# Designing a nanobody against CEMIP

The surface covered by this nanobody lay on a domain of human CEMIP (UniProt Q8WUJ3) and consisted of helical segments and the loops beside them.

Target sequence: NDFAYIEVDGKKYPSSEDGIQVVVIDGNQGRVVSHTSFRNSILQGIPWQLFNYVATIPDNSIVLMASKGRYVSRGPWTRVLEKLGADRGLKLKEQMAFVGFKGSFRPIWVTLDTEDHKAKIFQVVPIPVVKKKKL

Starting nanobody: QVQLVESGGGLVQPGGSLRLSCAASGFTFSSYDMTWVRQAPGKGPEWIAYIYSGGDTMRDDSTKGRFTISRDNAKNTLYLQMTSLKPEDTALYYCARGLDEWSPFDYRGPGTQVTVSS

Modelled complex:
Amino acid sequence: NDFAYIEVDGKKYPSSEDGIQVVVIDGNQGRVVSHTSFRNSILQGIPWQLFNYVATIPDNSIVLMASKGRYVSRGPWTRVLEKLGADRGLKLKEQMAFVGFKGSFRPIWVTLDTEDHKAKIFQVVPIPVVKKKKL
Amino acid sequence: QVQLVESGGGLVQPGGSLRLSCAASGFTFSSYDMTWVRQAPGKGPEWIAYIYSGGDTMRDDSTKGRFTISRDNAKNTLYLQMTSLKPEDTALYYCARGLDEWSPFDYRGPGTQVTVSS
Repeated sequence: NDFAYIEVDGKKYPSSEDGIQVVVIDGNQGRVVSHTSFRNSILQGIPWQLFNYVATIPDNSIVLMASKGRYVSRGPWTRVLEKLGADRGLKLKEQMAFVGFKGSFRPIWVTLDTEDHKAKIFQVVPIPVVKKKKL
Repeated sequence: QVQLVESGGGLVQPGGSLRLSCAASGFTFSSYDMTWVRQAPGKGPEWIAYIYSGGDTMRDDSTKGRFTISRDNAKNTLYLQMTSLKPEDTALYYCARGLDEWSPFDYRGPGTQVTVSS
């Protein structure tokens, strides 16, 4: 199945718009607290909306991201991935899936998968609540 | 006070070249990523090129390699070398300071106008 979605503890969070979808999980309780999409027009220019959104995410949050359809895979918005723990100088392919963290350290479970056809991450996060991400 | 002041714009014929400069003051220039952005009349802002504090760069594919971003940390100056200019490159070009926290481009200059016309 080529549809993009994020799944947390069995609940799916799909997106109907091409671009990037984001799900935020409270790292203390493990609850999903936000699900938002950023369409390509936001990602192509100066990505004010994306950076403002991420700036408001509380510390100790798990941040899941996944591409939907043809997304903008280059530009300043990709710096958000590094701020959430991805390696510097990354190159995104036609699809991406990401499990990141907003906080003062980089957990070992931070993961980026980027591929031309399908990107997928299955992850169990070892904190008080078990978390899984599936694209 | 953070200040960014662009210069080097002007009127140029198609096919010409310009080098834009951005003089920075009021912050530790070498510690920040920097970017060039342009805005044509009636359009939203469009990033052109981005340079990390460490010197690595990213460029927008739409310029097809015609524009090169660089920096001179000793002079606190950001540059944009523009070649093979086309009428569609006509815009206000401004530099902006990149991320040091979760703020997107937290400061920009007033810009310098580039006009490409016969």

All structures and binding outcomes here were computed, and none was measured. Residues are numbered sequentially along each chain, without an antibody numbering scheme. Mutations were always in the binder, whose variable loops are CDR1, CDR2 and CDR3. Each trial was built on, and compared with, the best design so far, called the current lead.

## Trial 1: Arg59, Leu99 and Asp100

With glutamate in place of Arg59, phenylalanine in place of Leu99 and serine in place of Asp100, computed binding went up. The starting nanobody had no reliable placement on the target, but this one did.

In CDR3, Phe99 lay against target Phe51, Arg79 and Val80, where its ring could meet nonpolar side chains and the carbon stem of the arginine. Backbone hydrogen bonds joined binder Ser100 to target Lys83, and Glu59 in CDR2 to target Arg74. No single mutation could be credited, and all three passed into the current lead.

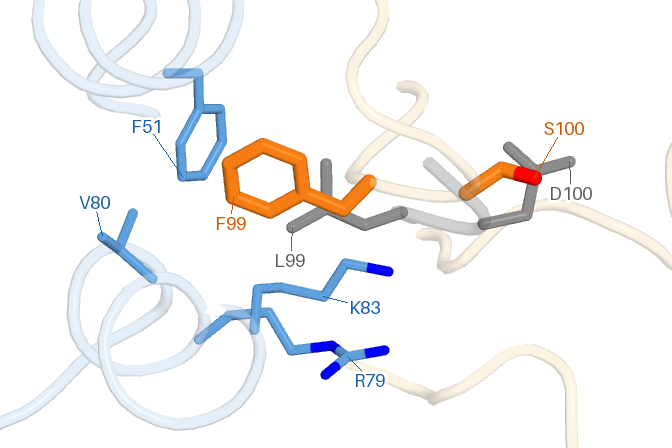
Phenylalanine in place of Leu99 and serine in place of Asp100, with old side chains gray, new ones orange, and target Phe51, Arg79, Val80 and Lys83 blue. Each close-up shows one of several predicted models, with close polar atoms joined by dashes; the text counts only contacts that most of the models share.

## Trial 2: Glu59, Gly98 and Ser103

Arginine in place of Glu59, aspartate in place of Gly98 and glycine in place of Ser103 sent computed binding down. The binder could no longer be placed reliably, and the mutations were dropped.

Of the original residues, only Glu59 had a steady partner, target Arg74. An arginine there may have been repelled, or moving a flexible glycine within CDR3 may have reshaped that loop.

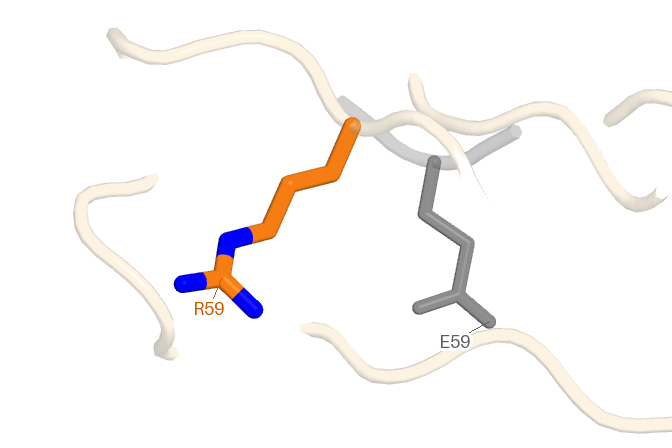
Arginine in place of Glu59, with no target residue near enough to draw.

## Trial 3: Ser31 and Ser53

With aspartate in place of both Ser31 in CDR1 and Ser53 in CDR2, computed binding fell, and the current lead stood. The model lost its well-defined complex. Neither serine had touched the target consistently, so the contacts did not explain the loss.

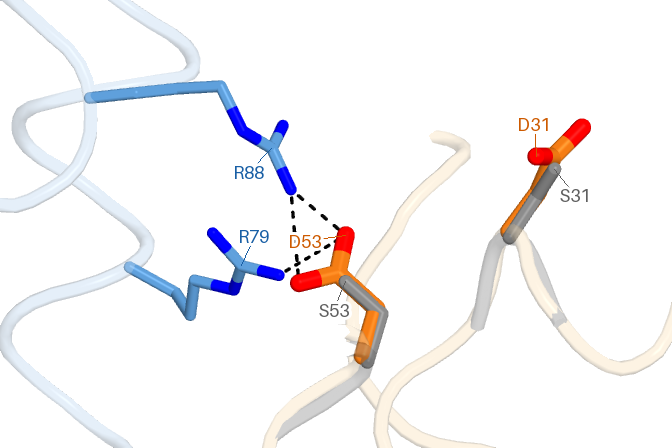
Aspartate in place of Ser31 and Ser53, with target Arg79 and Arg88 and the old binder superposed on the new pose.

## Trial 4: Trp102

Leucine in place of Trp102 raised computed binding and was carried forward. This CDR3 tryptophan had rested against target Val54, Ala55 and Lys83, whereas the leucine made no lasting contact.

The gains came elsewhere: binder Trp47, Met58 and Phe99 now met target Ile46, Pro76 and Lys83, respectively. The bulky ring may have kept the rest of the binder from settling. A residue can touch the target without being the best choice for its position.

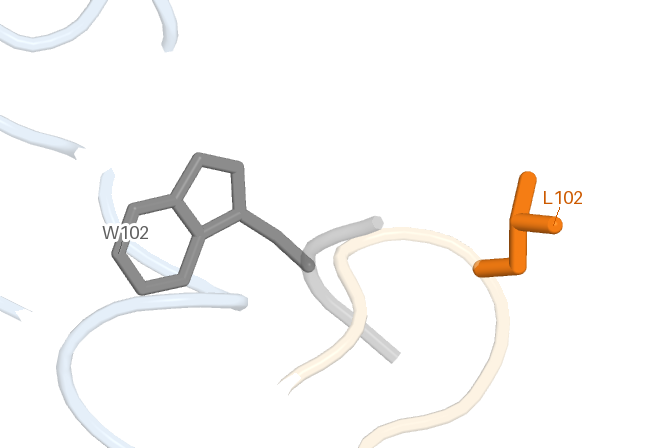
Leucine in place of Trp102, with the old binder superposed on the new pose and no target residue near enough to draw.

## Trial 5: Pro104

Tyrosine in place of Pro104 left computed binding about the same and was not kept. Like the proline, this CDR3 tyrosine contacted target Asn52 and Ala55. It also reached target Thr56 and made a backbone hydrogen bond with Asn52.

Binder Pro45 and Asp60 gained contacts, but Trp47 lost target Ile46, and Met58 lost target Gly75 and Pro76. Gains and losses apparently cancelled.

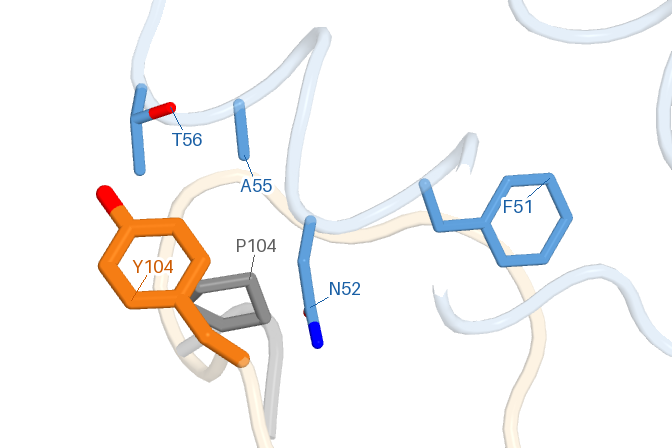
Tyrosine in place of Pro104, beside target Phe51, Asn52, Ala55 and Thr56.

## Trial 6: Phe99 and Phe105

With tryptophan in place of Phe99 and histidine in place of Phe105, computed binding held level, so the current lead remained. The larger ring at 99 kept target Phe51, Arg79 and Lys83 and added Val54, Ala55 and Val80. His105, also in CDR3, only grazed target Trp48 and Asn52.

Binder Trp47, Met58 and Pro104 lost packing, which may have offset the wider coverage.

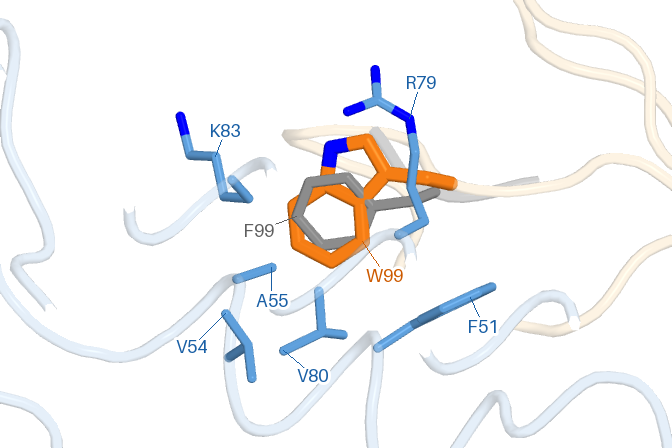
Tryptophan in place of Phe99, with target Phe51, Val54, Ala55, Arg79, Val80 and Lys83.

## Trial 7: Phe99, Pro104 and Phe105

Tryptophan in place of both Phe99 and Pro104, with histidine in place of Phe105, made no clear difference to computed binding. None was retained.

Trp99 covered the same patch as in trial 6. Despite its size, Trp104 merely brushed target Asn52, and His105 found no steady partner. Binder Asp60 gained a salt bridge to target Arg74, while Trp47 and Met58 again lost packing. Extra bulk at 104 seemed to offer nothing.

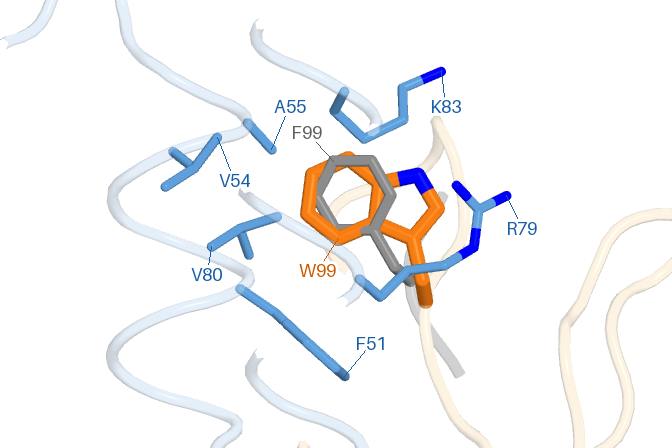
Tryptophan in place of Phe99, among target residues including Phe51, Arg79 and Lys83.

## Trial 8: Ser31 and Phe99

Aspartate in place of Ser31 and tryptophan in place of Phe99 left computed binding essentially unchanged, and the pair was set aside. Like the serine, Asp31 had no consistent contact. Trp99 added target Val54 and Ala55, while binder Trp47 lost target Ile46, possibly an even exchange.

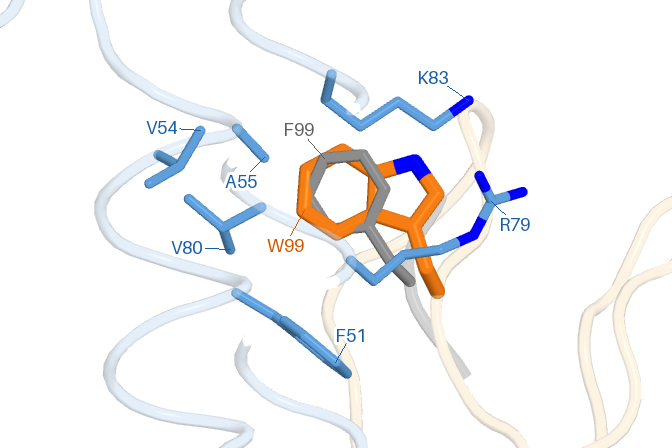
Tryptophan in place of Phe99, beside target Phe51, Val54, Ala55, Arg79 and Lys83.

## Trial 9: Thr35 and Phe105

With leucine in place of Thr35 and histidine in place of Phe105, computed binding rose, and both joined the current lead. In CDR1, Thr35 had touched target Ile46, while the larger, nonpolar leucine lay against target Pro76.

Phe105 had only skimmed target Trp48. His105 nestled against target Trp48, Phe51 and Asn52, with backbone hydrogen bonds to Trp48 and Asn52. It also hydrogen-bonded to Asn52 in a way that a phenylalanine ring cannot. Histidine had made no such bonds in trials 6 and 7, so its fit may have depended on the other mutations present.

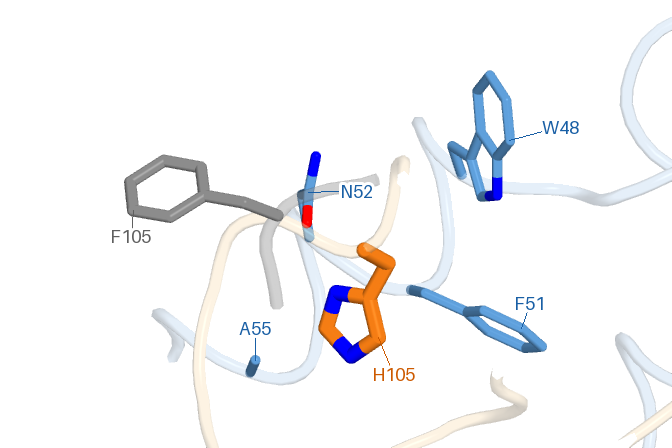
Histidine in place of Phe105, with target Trp48, Phe51, Asn52 and Ala55.

## Trial 10: Pro104

Tyrosine in place of Pro104 hardly moved computed binding and was not adopted. The proline had lightly touched target Asn52, and the tyrosine leaned on target Thr56 instead. Binder Leu35, Tyr50 and Ala96 gained packing, but Asp61 lost its salt bridge to target Arg74, and Phe99 lost target Val54 and Val80. The interface appeared rearranged without net benefit.

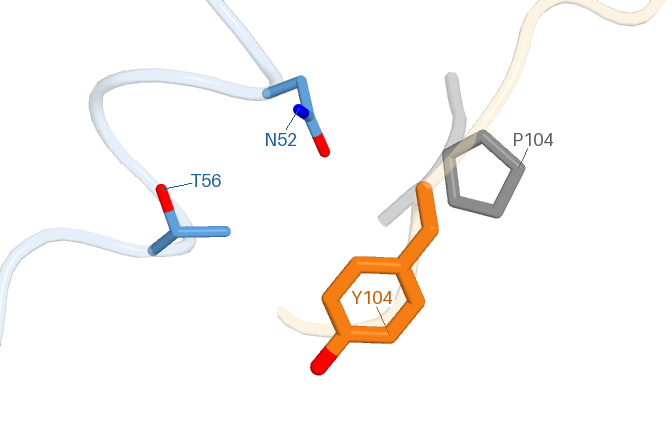
Tyrosine in place of Pro104, near target Asn52 and Thr56.

## Trial 11: Asp33

Glutamate in place of Asp33 lowered computed binding, so the CDR1 aspartate stayed. Both acids formed a salt bridge with target Arg79, and the glutamate also lay against it.

However, binder Tyr50 lost that arginine, His105 lost its packing and hydrogen bond with target Trp48, and binder Lys64 came near the like-charged target Lys91. Accommodating one extra methylene group may have shifted the binder, even though the charge was conserved.

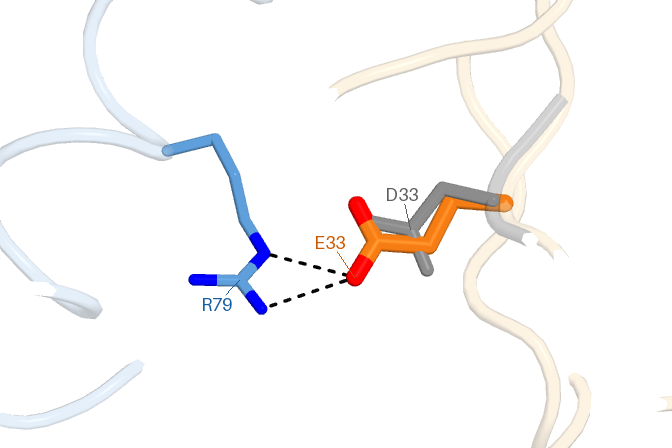
Glutamate in place of Asp33, with target Arg79.

## Trial 12: Phe99

With tryptophan in place of Phe99, computed binding went up slightly, and this became the current lead. Trp99 kept all the phenylalanine's partners and added target Ala55, while binder Arg97 gained a backbone hydrogen bond with target Trp48. Contacts lost by binder Tyr50 and His105 may have limited the gain.

This design differed from that of trial 6 only by Leu35 and fared better, which pointed to a contribution from the leucine.

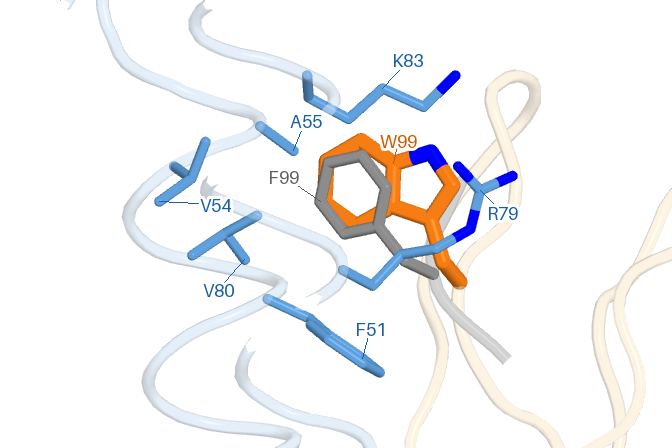
Tryptophan in place of Phe99, shown with target Phe51, Val54, Ala55, Arg79, Val80 and Lys83.

## Trial 13: Ser53, Glu59 and Pro104

Aspartate in place of Ser53, arginine in place of Glu59 and tyrosine in place of Pro104 kept computed binding about level, and none was taken forward. Asp53 grazed target Arg79, Arg59 lost the backbone hydrogen bond to target Arg74, and Tyr104 met target Trp48 and Phe51. Arginine at 59 was therefore tolerated here, a caution against blaming it alone for trial 2.

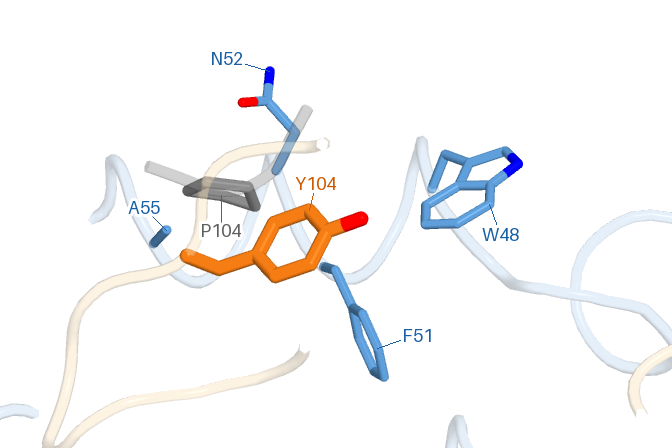
Tyrosine in place of Pro104, with target Trp48, Phe51, Asn52 and Ala55.

## Trial 14: Pro104

Tyrosine in place of Pro104, on its own, brought computed binding down and was discarded. The proline had only brushed target Asn52 and Ala55, whereas the tyrosine hydrogen-bonded to target Trp48 and lay against Phe51.

Binder Arg97 lost its bond with Trp48, however, and Trp99 lost target Val54. Since the same tyrosine had been neutral in other settings, its cost probably depended on the surrounding residues.

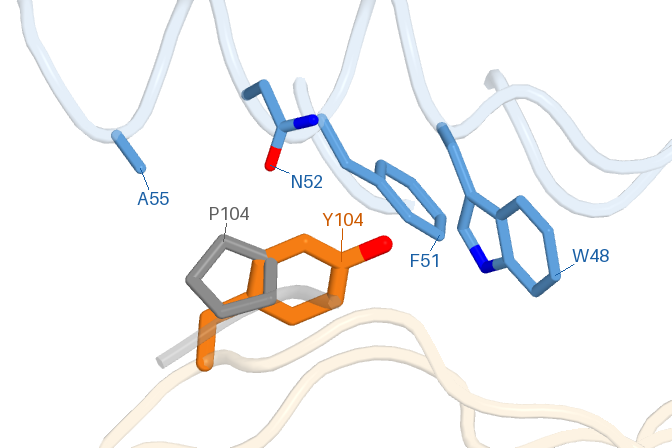
Tyrosine in place of Pro104, beside target Trp48, Phe51, Asn52 and Ala55.

## Trial 15: Asp33, Arg97 and Tyr107

With asparagine in place of Asp33, aspartate in place of Arg97 and isoleucine in place of Tyr107, computed binding fell sharply. No dependable complex was predicted, and the current lead stood.

Asparagine lacked the charge that had paired with target Arg79. In CDR3, the charge was reversed at 97, which had bonded with target Trp48, and a ring that had grazed Trp48 was removed at 107. Any of these could have contributed.

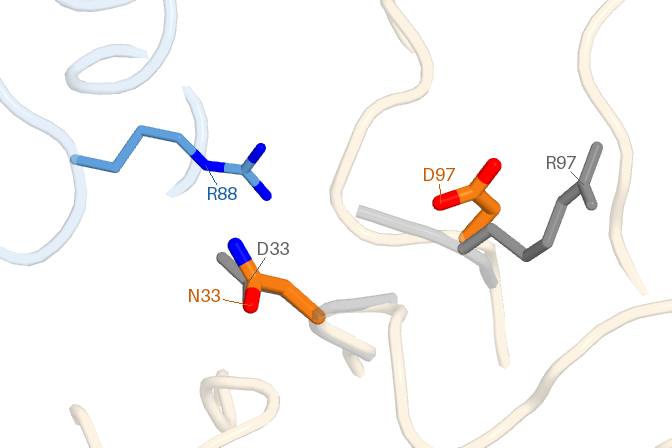
Aspartate in place of Arg97 and asparagine in place of Asp33, with target Arg88 and the old binder superposed on the new pose.

## Trial 16: Ser53

Aspartate in place of Ser53 had no appreciable effect on computed binding and was left out. The serine had no steady contact, and the aspartate only just reached target Arg79. Opposite charges were close but formed no salt bridge, which may explain the flat result.

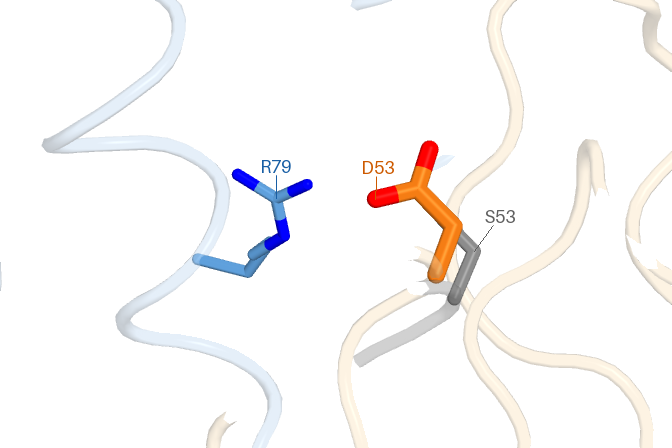
Aspartate in place of Ser53, near target Arg79.

## Trial 17: Tyr32 and Tyr107

With histidine in place of Tyr32 and valine in place of Tyr107, computed binding stayed about where it was, and neither was kept. Position 32 in CDR1 made no lasting contact either way, and valine skimmed target Trp48 as the tyrosine had. Contacts shifted elsewhere, but neither tyrosine appeared essential.

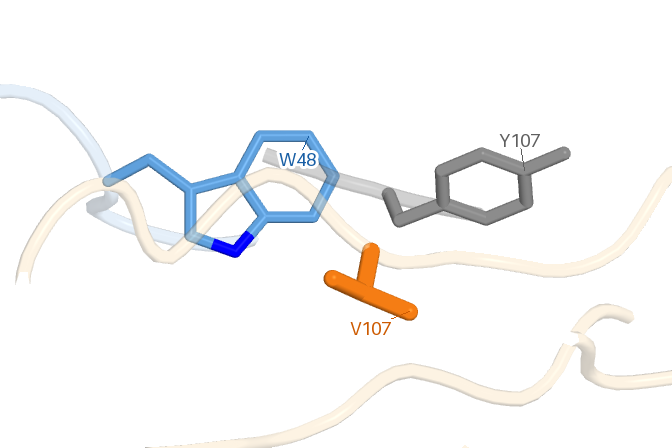
Valine in place of Tyr107, with target Trp48.

## What the target wanted

The best design came from trial 12: QVQLVESGGGLVQPGGSLRLSCAASGFTFSSYDMLWVRQAPGKGPEWIAYIYSGGDTMEDDSTKGRFTISRDNAKNTLYLQMTSLKPEDTALYYCARGWSELSPHDYRGPGTQVTVSS

It carried Leu35, Glu59, Trp99, Ser100, Leu102 and His105. Its computed binding was far above that of the start, although confidence in the predicted interface was only moderate.

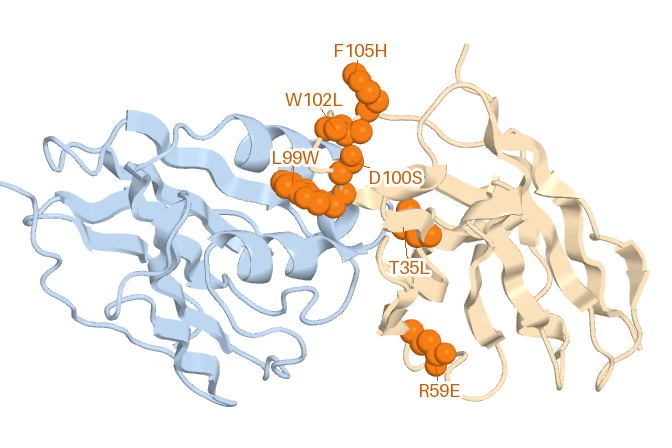
The final complex, with the target pale blue, the binder pale orange and side chains that differ from the start as orange spheres.

The predictions favored a large aromatic residue at binder position 99, tryptophan slightly over phenylalanine, against the helical patch around target Phe51, Val54 and Val80. They also favored nonpolar leucine at 35, which joined binder Val37, Trp47, Tyr50 and Met58 in covering the region of target Ile46 and Pro76. Binder Arg97, Asp106 and Arg108 engaged target Trp48. Glu59, Ser100 and His105 arrived in groups, so their individual value remained uncertain.

The target's positive charges were met by acids: binder Asp33, Asp56, Asp61 and Glu101 paired with target Arg79, Arg88, Arg74 and Lys83, respectively. At 33, the shorter aspartate was preferred to glutamate.

The predictions argued against tryptophan at 102, where leucine did better, and against large rings at 104, which were neutral at best. Extra acids at 31 and 53 brought no gain and were harmful when tried together. The combination most clearly to avoid removed the charge at 33 and reversed it at 97 while also changing 107.